Reading a minibinder's interface on a stink bug Receptor L-domain protein, mutant by mutant

The target here is a Receptor L-domain domain-containing protein from Pentatominae, a group of stink bugs, and the sequence used may be only one domain of it. The binder is a minibinder of 66 residues.

Target: MRALGKHTENRSTKMLSKGTTANLNQGNGGDYLIEINGNVLNVYGQGALRFIDRPWNTSKAKEVTTVKFSYLDFNYISLILGRVKYRFPKAENYCFVETNIYCLGQINALADIQGLTSLTIEKKGNPISEKEWRSYAIYRLSHWGLKTINESQVWTYN

Starting design: MTLEQLKKIYEIMEPGMDPEQKAELEHLMKMAEEAKDDPEKYNFILSIIKAILEEFDPEVVKRVLN

Computed backbone of the complex, before any changes:
Amino acid sequence: MRALGKHTENRSTKMLSKGTTANLNQGNGGDYLIEINGNVLNVYGQGALRFIDRPWNTSKAKEVTTVKFSYLDFNYISLILGRVKYRFPKAENYCFVETNIYCLGQINALADIQGLTSLTIEKKGNPISEKEWRSYAIYRLSHWGLKTINESQVWTYN
Amino acid sequence: MTLEQLKKIYEIMEPGMDPEQKAELEHLMKMAEEAKDDPEKYNFILSIIKAILEEFDPEVVKRVLN
């Protein structure tokens, strides 16, 4: 995407380092941020995925309970979920913002996250929101321990 | 929406489905039959069946369900 990113002369890249917004980066495929902030791992932008295995402070990584993916394609996220769980073993809350989740089958990849307890899929940038995905997610994931979807308690059945 | 409507949609789509898709939908329809006395569970299962059928062919689902 580099050349297509128009390079993407993406001035908003610097705005990301300020922790404010990534929205102006949609035409700039190089912008990214990955950081631990308290109990939250923020994974922002496609380029962040290659840094999942950076030398994190061990005690901080073990305190991460929430992983938030923003502005990167779910199909690439799904390939590295095992690495995320390995590096952040207490991660049980997963949030997806602008991740292009568009079909029910993609939800099945989340079953590979042992201990997934809370799932948030934001409506914006996730075409699956136009479908009845909550019922499907409960159907596929509640057996694995899912308790909340978009902050609502899951009732469930086998 | 009713289980009978969803069964009609399934009958239209079933020839194009692989065996795993067929088995999943038939299992869900059996679950819905067994849940008829529990409206919340029944409608929850119907929404799953509908979601799967819509991914396969949303236009058929739309036309049968009006």

All structures and binding outcomes here are computed by a structure prediction model, not measured, so whether any of these designs really binds is unknown.

In the modelled complex, the starting design meets the target with its helices 2 and 3. The target offers a helical stretch, S135, Y136, I138, Y139 and R140, along with L104 and the loop residues Y102, C103, K131, E132, Y157 and N158. From the binder's helix 2, E24 hydrogen-bonds to the target's Y139 and forms a salt bridge with R140, while L28 rests against Y139. From helix 3, K41 lies along Y157, F44 sits among S135, I138 and W155, S47 hydrogen-bonds to S135, and I48 touches S135 and Y139. Further along, A51 meets E132, I52 meets Y136, and E55 reaches L104, C103 and K131. This design is the first reference, and each mutant below is compared with the reference of its moment.

Q: The first mutant carries one mutation, E55R, on helix 3. What does it do?

A: Predicted affinity falls sharply, so the starting design remains the reference. E55 forms a salt bridge with the target's K131, hydrogen-bonds to the backbone of L104 and lies against C103 and L104. With R55 the model finds no arrangement it trusts. A likely reason is charge: arginine is positive, and so is K131.

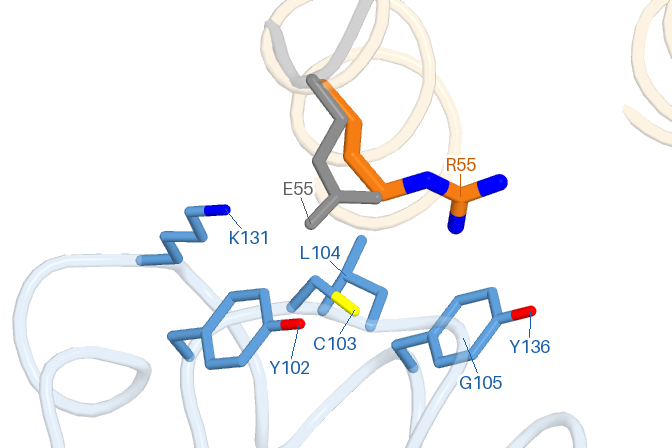
E55R, with the old side chain in gray, the new one in orange and the target's residues, including L104 and K131, in blue. In every panel, a dashed line is a polar contact in that particular model; the description keeps to bonds found in a majority of the models.

Q: What if the mutation is I48M, also on helix 3?

A: The mutant is predicted to bind much more weakly, and the reference is unchanged. I48 sits against the target's S135 and Y139, and the complex with M48 is not modelled with confidence. Both side chains are oily, so polarity is not the issue; methionine's longer, unbranched shape may suit this spot less well.

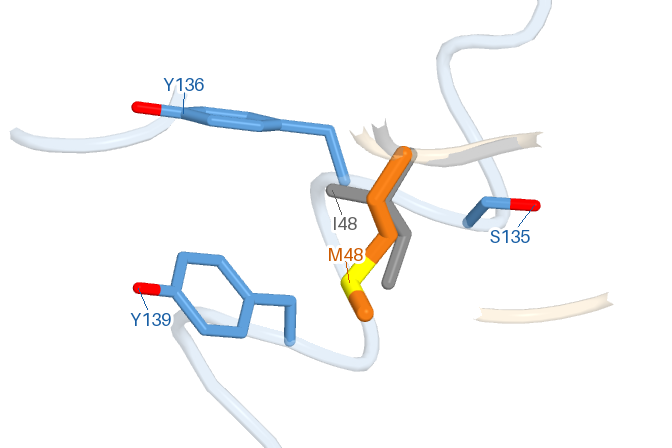
I48M, near the target's S135, Y136 and Y139.

Q: K50H swaps a lysine on helix 3 for a histidine. How does that mutant compare?

A: Predicted binding is improved, and this mutant becomes the reference. K50 has no lasting contact with the target, whereas H50 hydrogen-bonds to E132. Elsewhere, F44 loses its contact with W155. The new polar link to an acidic residue probably outweighs that loss.

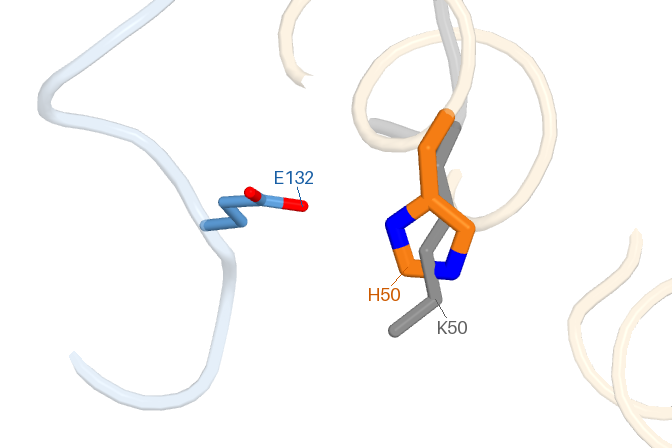
K50H, beside the target's E132.

Q: The next mutant combines four mutations: L28F, K41F, S47T and E55R. What is the result?

A: Predicted affinity drops a long way, and the K50H design stays the reference. L28 rests against the target's Y139, K41 lies along Y157 and N158 and hydrogen-bonds to the backbone of N158, S47 hydrogen-bonds to S135, and E55 pairs with K131. The model settles on no reliable pose for the mutant. E55R is damaging by itself in the starting design, so it probably contributes, but the other three cannot be judged separately.

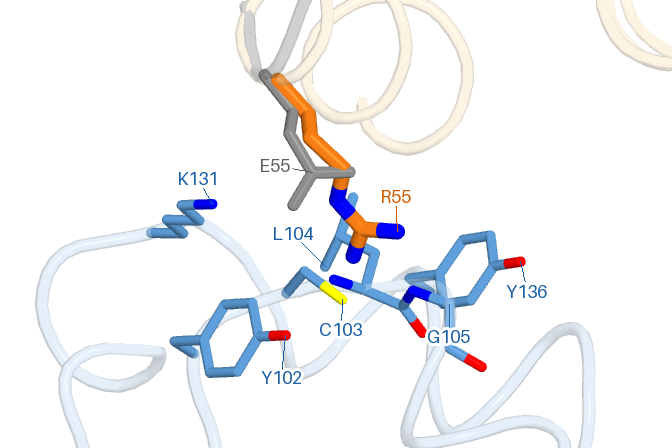
E55R from this mutant, near the target's L104, K131 and Y136.

Q: H27Q replaces one polar residue on helix 2 with another. Does it matter?

A: Predicted binding is unchanged, and the reference stays in place. Neither H27 nor Q27 makes a lasting contact with the target, which probably explains why the swap goes unnoticed.

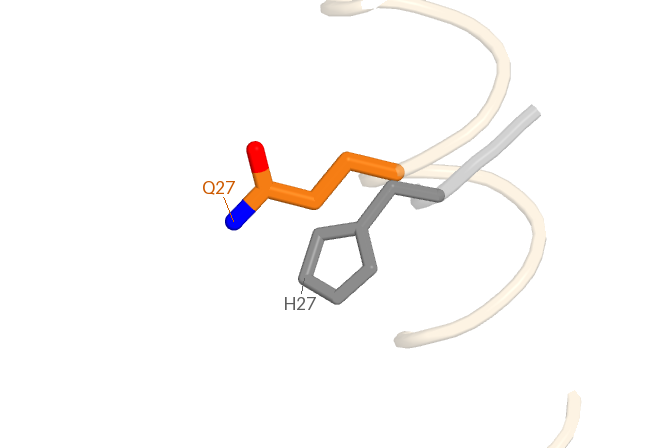
H27Q, with no target residue close enough to be drawn.

Q: Another group of four follows: L28F, F44W, S47Y and E55M. How does it fare?

A: It is predicted to bind far more weakly, so the reference holds. F44 sits among the target's S135, I138 and Y157, L28 touches Y139, S47 hydrogen-bonds to S135, and E55 holds K131 and the backbone of L104. No trustworthy pose comes back for the mutant. Methionine has no charge to offer K131, which may be part of the problem, but the four mutations cannot be told apart.

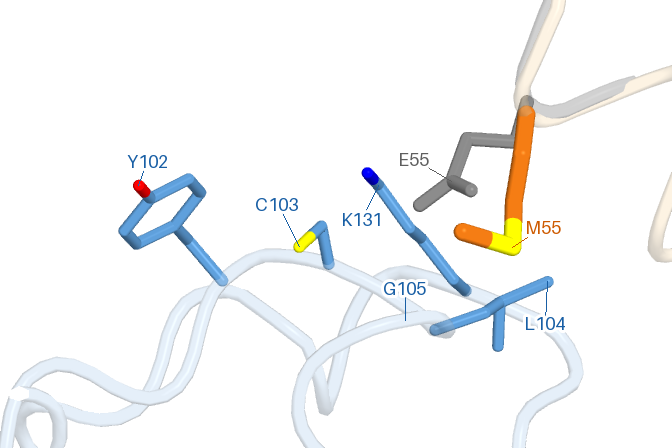
E55M from this mutant, near the target's C103, L104 and K131.

Q: What about E20Y, which turns an acidic residue on helix 2 into an aromatic one?

A: Predicted affinity neither rises nor falls, and the reference is kept. E20 has no lasting contact with the target, and Y20 gains none. Even a large change of chemistry seems to count for little where the side chain does not meet the target.

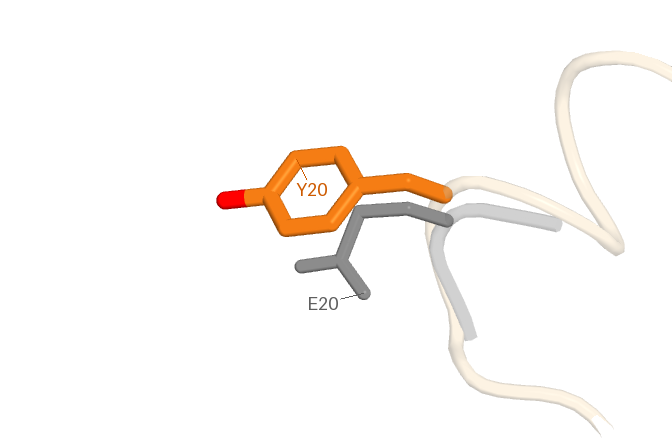
E20Y, with no target residue close enough to be drawn.

Q: K41H and I52L are made together on helix 3. Where does that lead?

A: Predicted affinity rises, and this mutant, which also keeps H50, is the new reference. K41 touches Y157 and N158 and hydrogen-bonds to the backbone of N158; H41 instead hydrogen-bonds to Y157 and lies against it. I52 meets Y136, and L52 meets both Y136 and L104. On helix 2, E24 moves its hydrogen bond from Y139 to Y136, and F44 now also touches Y139. Leucine's extra oily contact may help, but the pair is tested only together.

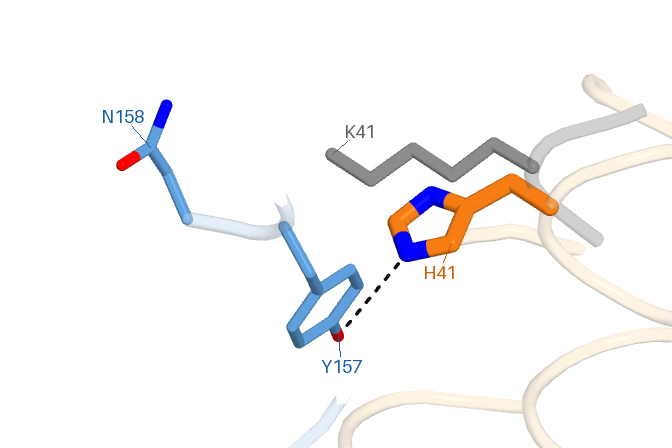
K41H from this mutant, beside the target's Y157 and N158.

Q: The next mutant pairs E24A on helix 2 with S47N on helix 3. How does the interface respond?

A: The mutant is predicted to bind much more weakly, leaving the reference as it was. E24 hydrogen-bonds to the target's Y136 and forms a salt bridge with R140, while S47 hydrogen-bonds to S135. The model has no confidence in any pose here. Alanine cannot replace glutamate's charge, a plausible cause, though the share due to S47N is unknown.

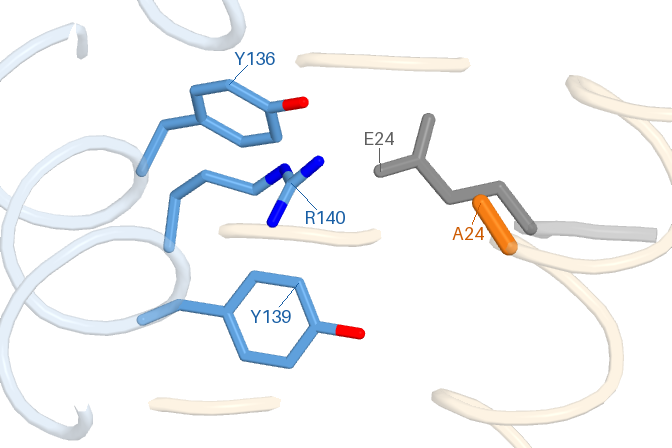
E24A from this mutant, near the target's Y136, Y139 and R140.

Q: Four helix 3 mutations come together next: S47L, A51G, L52F and E55L. What happens?

A: Predicted binding is greatly reduced, and the reference does not move. The group removes S47's hydrogen bond to S135 and E55's salt bridge with K131, and it alters A51, which lightly touches L104 and E132, and L52, which meets L104 and Y136. The pose is no longer confident. Losing two polar partners at once may explain much of it, but no single mutation can be blamed.

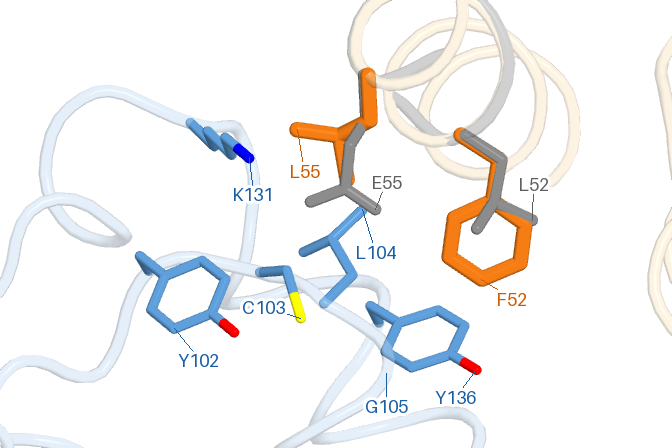
E55L and L52F from this mutant, near the target's L104, K131 and Y136.

Q: Position 48 is changed again, this time with I48F. Does an aromatic ring work there?

A: Predicted affinity falls heavily, and the reference stands. I48 lies against the target's S135, Y136 and Y139, and with F48 the model offers no dependable pose. Phenylalanine is oily but bulkier than isoleucine, so lack of room is a reasonable guess.

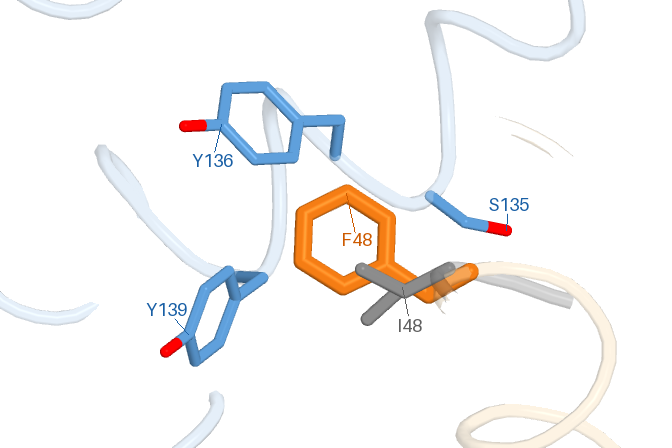
I48F, near the target's S135, Y136 and Y139.

Q: Now E20Y, H27Q, H41K and I48V are combined, with H41K restoring the original lysine. What does the group do?

A: The mutant is predicted to bind more tightly and becomes the reference. V48 keeps its contacts with the target's S135 and Y139 but gives up Y136. K41 only grazes Y157 and N158, losing the hydrogen bond H41 made to Y157. Y20 and Q27 have no lasting contacts, and E54 ends up near E132, a pairing of two negative charges. These contacts do not explain the gain, and it cannot be assigned to any one mutation.

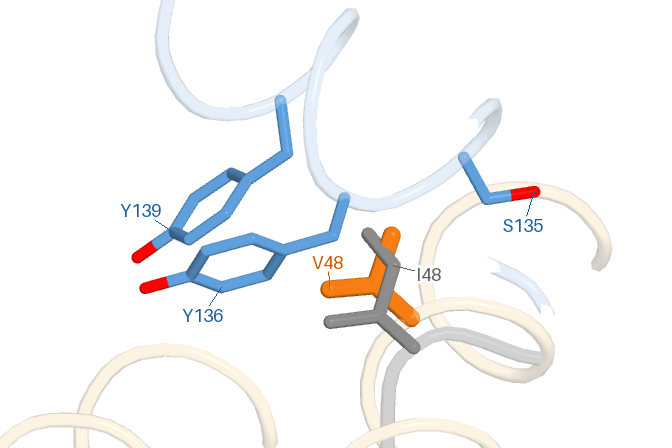
I48V from this mutant, near the target's S135, Y136 and Y139.

Q: A further group of four is Y10F, E24H, F44E and H50K. How does it compare?

A: Its predicted affinity is far lower, so the reference is retained. Y10 makes no lasting contact, but E24 holds Y136 and R140, F44 sits among S135, I138, Y139 and Y157, and H50 hydrogen-bonds to E132. No confident complex is predicted. Putting a charged glutamate where an aromatic ring meets the target is a likely fault, though the mutations are not separated.

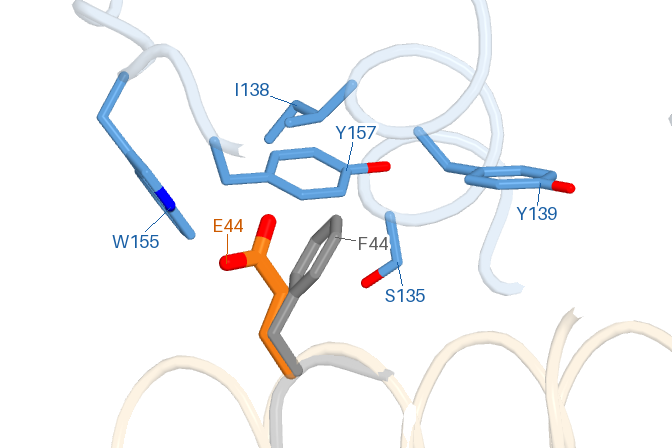
F44E from this mutant, near the target's S135, I138, Y139, W155 and Y157.

Q: What does A51W do, placing the largest side chain where a very small one was?

A: It sharply reduces predicted binding, and the reference carries on. A51 sits against the target's E132, and with W51 the model cannot place the binder confidently. Tryptophan's size is the simplest explanation.

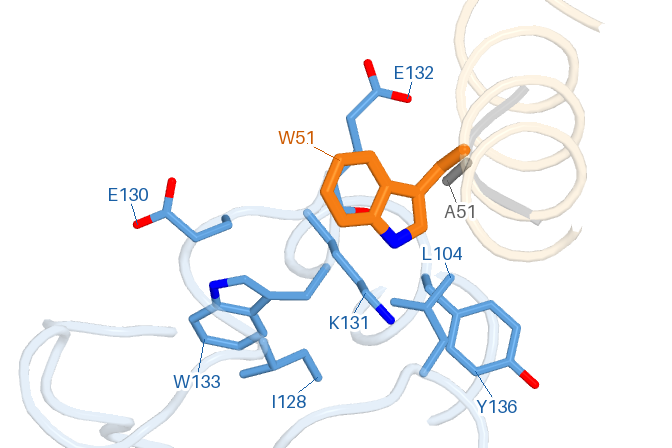
A51W, near the target's L104, K131, E132 and Y136.

Q: E55A trims the glutamate at position 55 to a small, neutral residue. Can the interface spare it?

A: Predicted affinity falls steeply, and the reference is unchanged. A55 has no lasting contact, so the salt bridge with K131, the hydrogen bond to the backbone of L104 and the contact with C103 all go. E24 also shifts its hydrogen bond from Y136 back to Y139. The loss of charge and reach at position 55 probably accounts for much of the fall.

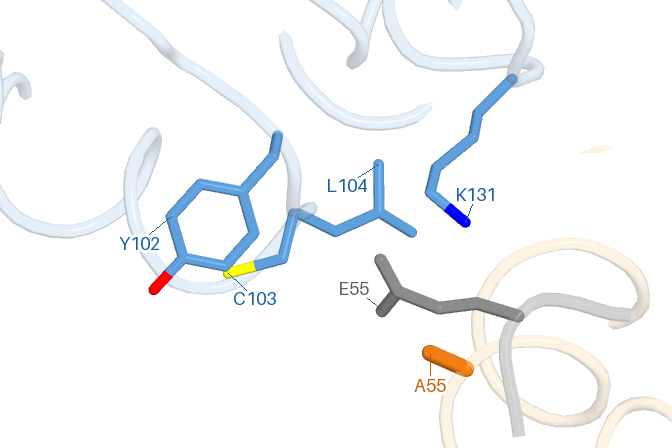
E55A, near the target's Y102, C103, L104 and K131.

Q: E55I puts an oily side chain at the same position. Is that any different?

A: Predicted binding is reduced, though less drastically than with alanine, and the reference stays. The pose shifts. I55 lies against the target's L104, G105 and Y136, and E54 takes up a salt bridge with K131, but S47 loses its hydrogen bond to S135. The new oily contacts may soften the loss of E55's polar ones without making up for it.

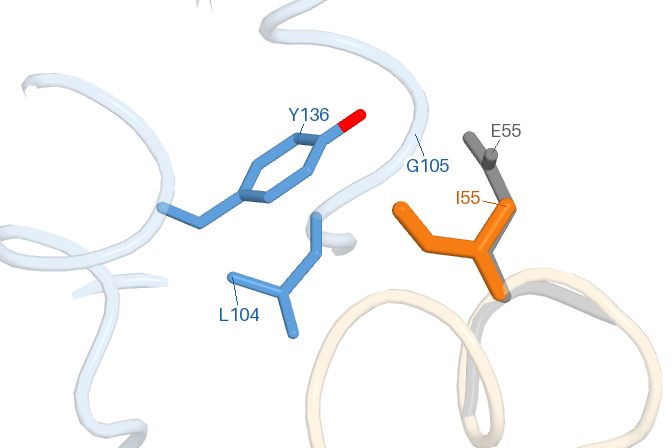
E55I, near the target's L104, G105 and Y136.

Q: F44Y and L52M are made together on helix 3. What is their combined effect?

A: The mutant is predicted to bind far more weakly, and the reference remains. Y44 keeps F44's contacts with S135, I138, Y139 and Y157 and adds a hydrogen bond to the backbone of Y139, while M52 still meets Y136. E24 trades Y136 for Y139, and E55 no longer lies against K131. These changes look too small to explain so large a fall.

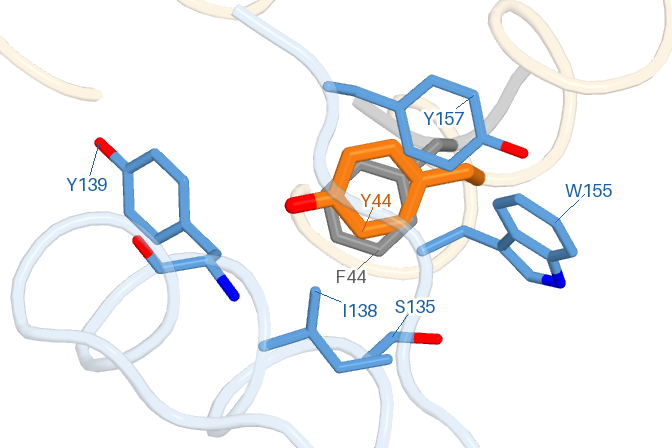
F44Y from this mutant, near the target's S135, I138, Y139, W155 and Y157.

Q: On helix 2, E24Y is tried alone. Can a tyrosine stand in for this glutamate?

A: Predicted affinity falls a long way, so the reference is kept. E24 hydrogen-bonds to the target's Y136 and forms a salt bridge with R140, and no confident pose survives with Y24. Tyrosine lacks the negative charge that pairs with R140, which is the likeliest reason.

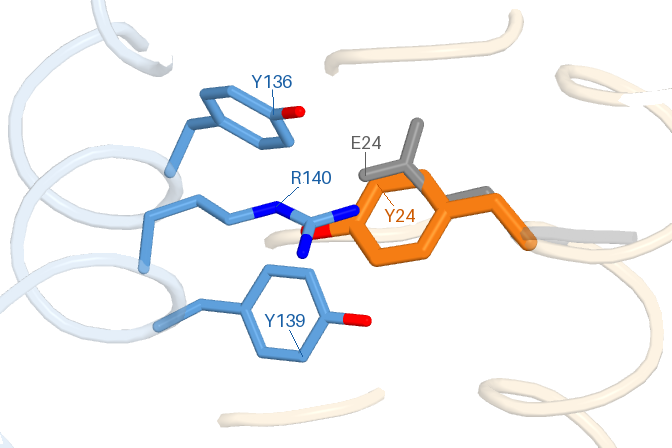
E24Y, near the target's Y136, Y139 and R140.

Q: Another mutant carries K41H, F44W, V48F and E55Q. How does it do?

A: Its predicted binding is much weaker, and the reference is not replaced. F44 and V48 both sit against S135 and Y139, K41 only grazes Y157 and N158, and E55 pairs with K131. The model reaches no firm pose. Glutamine is close to glutamate in size but has no charge for K131, and the two larger aromatic residues may be too bulky; the contacts cannot show which matters most.

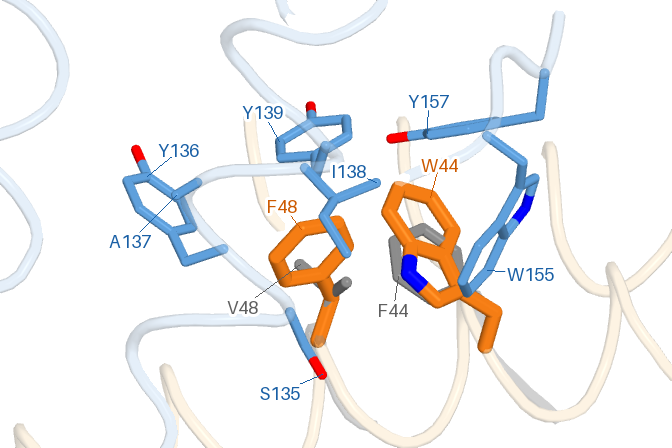
F44W and V48F from this mutant, near the target's S135, Y136, I138, Y139 and Y157.

The best design overall is therefore the mutant that brought in E20Y, H27Q, H41K and I48V. Against the starting design it carries E20Y, H27Q, I48V, K50H and I52L, with position 41 back to lysine, and its predicted affinity is far higher.

Final design: MTLEQLKKIYEIMEPGMDPYQKAELEQLMKMAEEAKDDPEKYNFILSVIHALLEEFDPEVVKRVLN

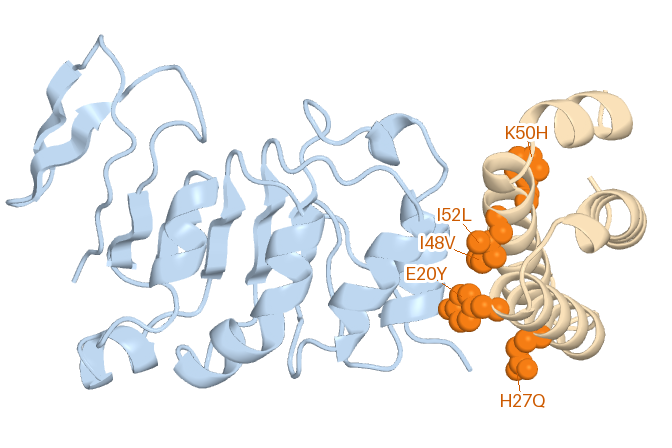
The whole final complex, with the target in pale blue, the binder in pale orange and the side chains that differ from the start as orange spheres.

So what does this target want from a binder? The predictions favor an acidic residue at two positions, 24 and 55. E55 answers K131 and the backbone of L104, and arginine, alanine and isoleucine each lower predicted affinity there when tried alone. E24 answers R140 and either Y136 or Y139, and tyrosine in its place fails alone.

Elsewhere on helix 3, the predictions favor a snug, mostly oily surface. Position 48 seems to want a compact, branched side chain: isoleucine and valine both appear in references, while methionine and phenylalanine fail alone. Position 51 should stay small, since tryptophan fails there. F44, among S135, I138, Y139 and Y157, and S47, hydrogen-bonded to S135, are best left alone, but with less certainty, because their replacements were tried only in groups. The same doubt covers L28, against Y139, and position 52, where leucine came in with a gain and phenylalanine and methionine with losses.

At position 50, histidine is favored, probably for its hydrogen bond to E132. Position 41 accepts lysine or histidine, and positions 20 and 27 leave predicted binding unchanged when altered alone, so they are poor places to look for affinity. What to avoid, then, is removing or reversing the charge at 24 or 55, and adding bulk at 48 or 51.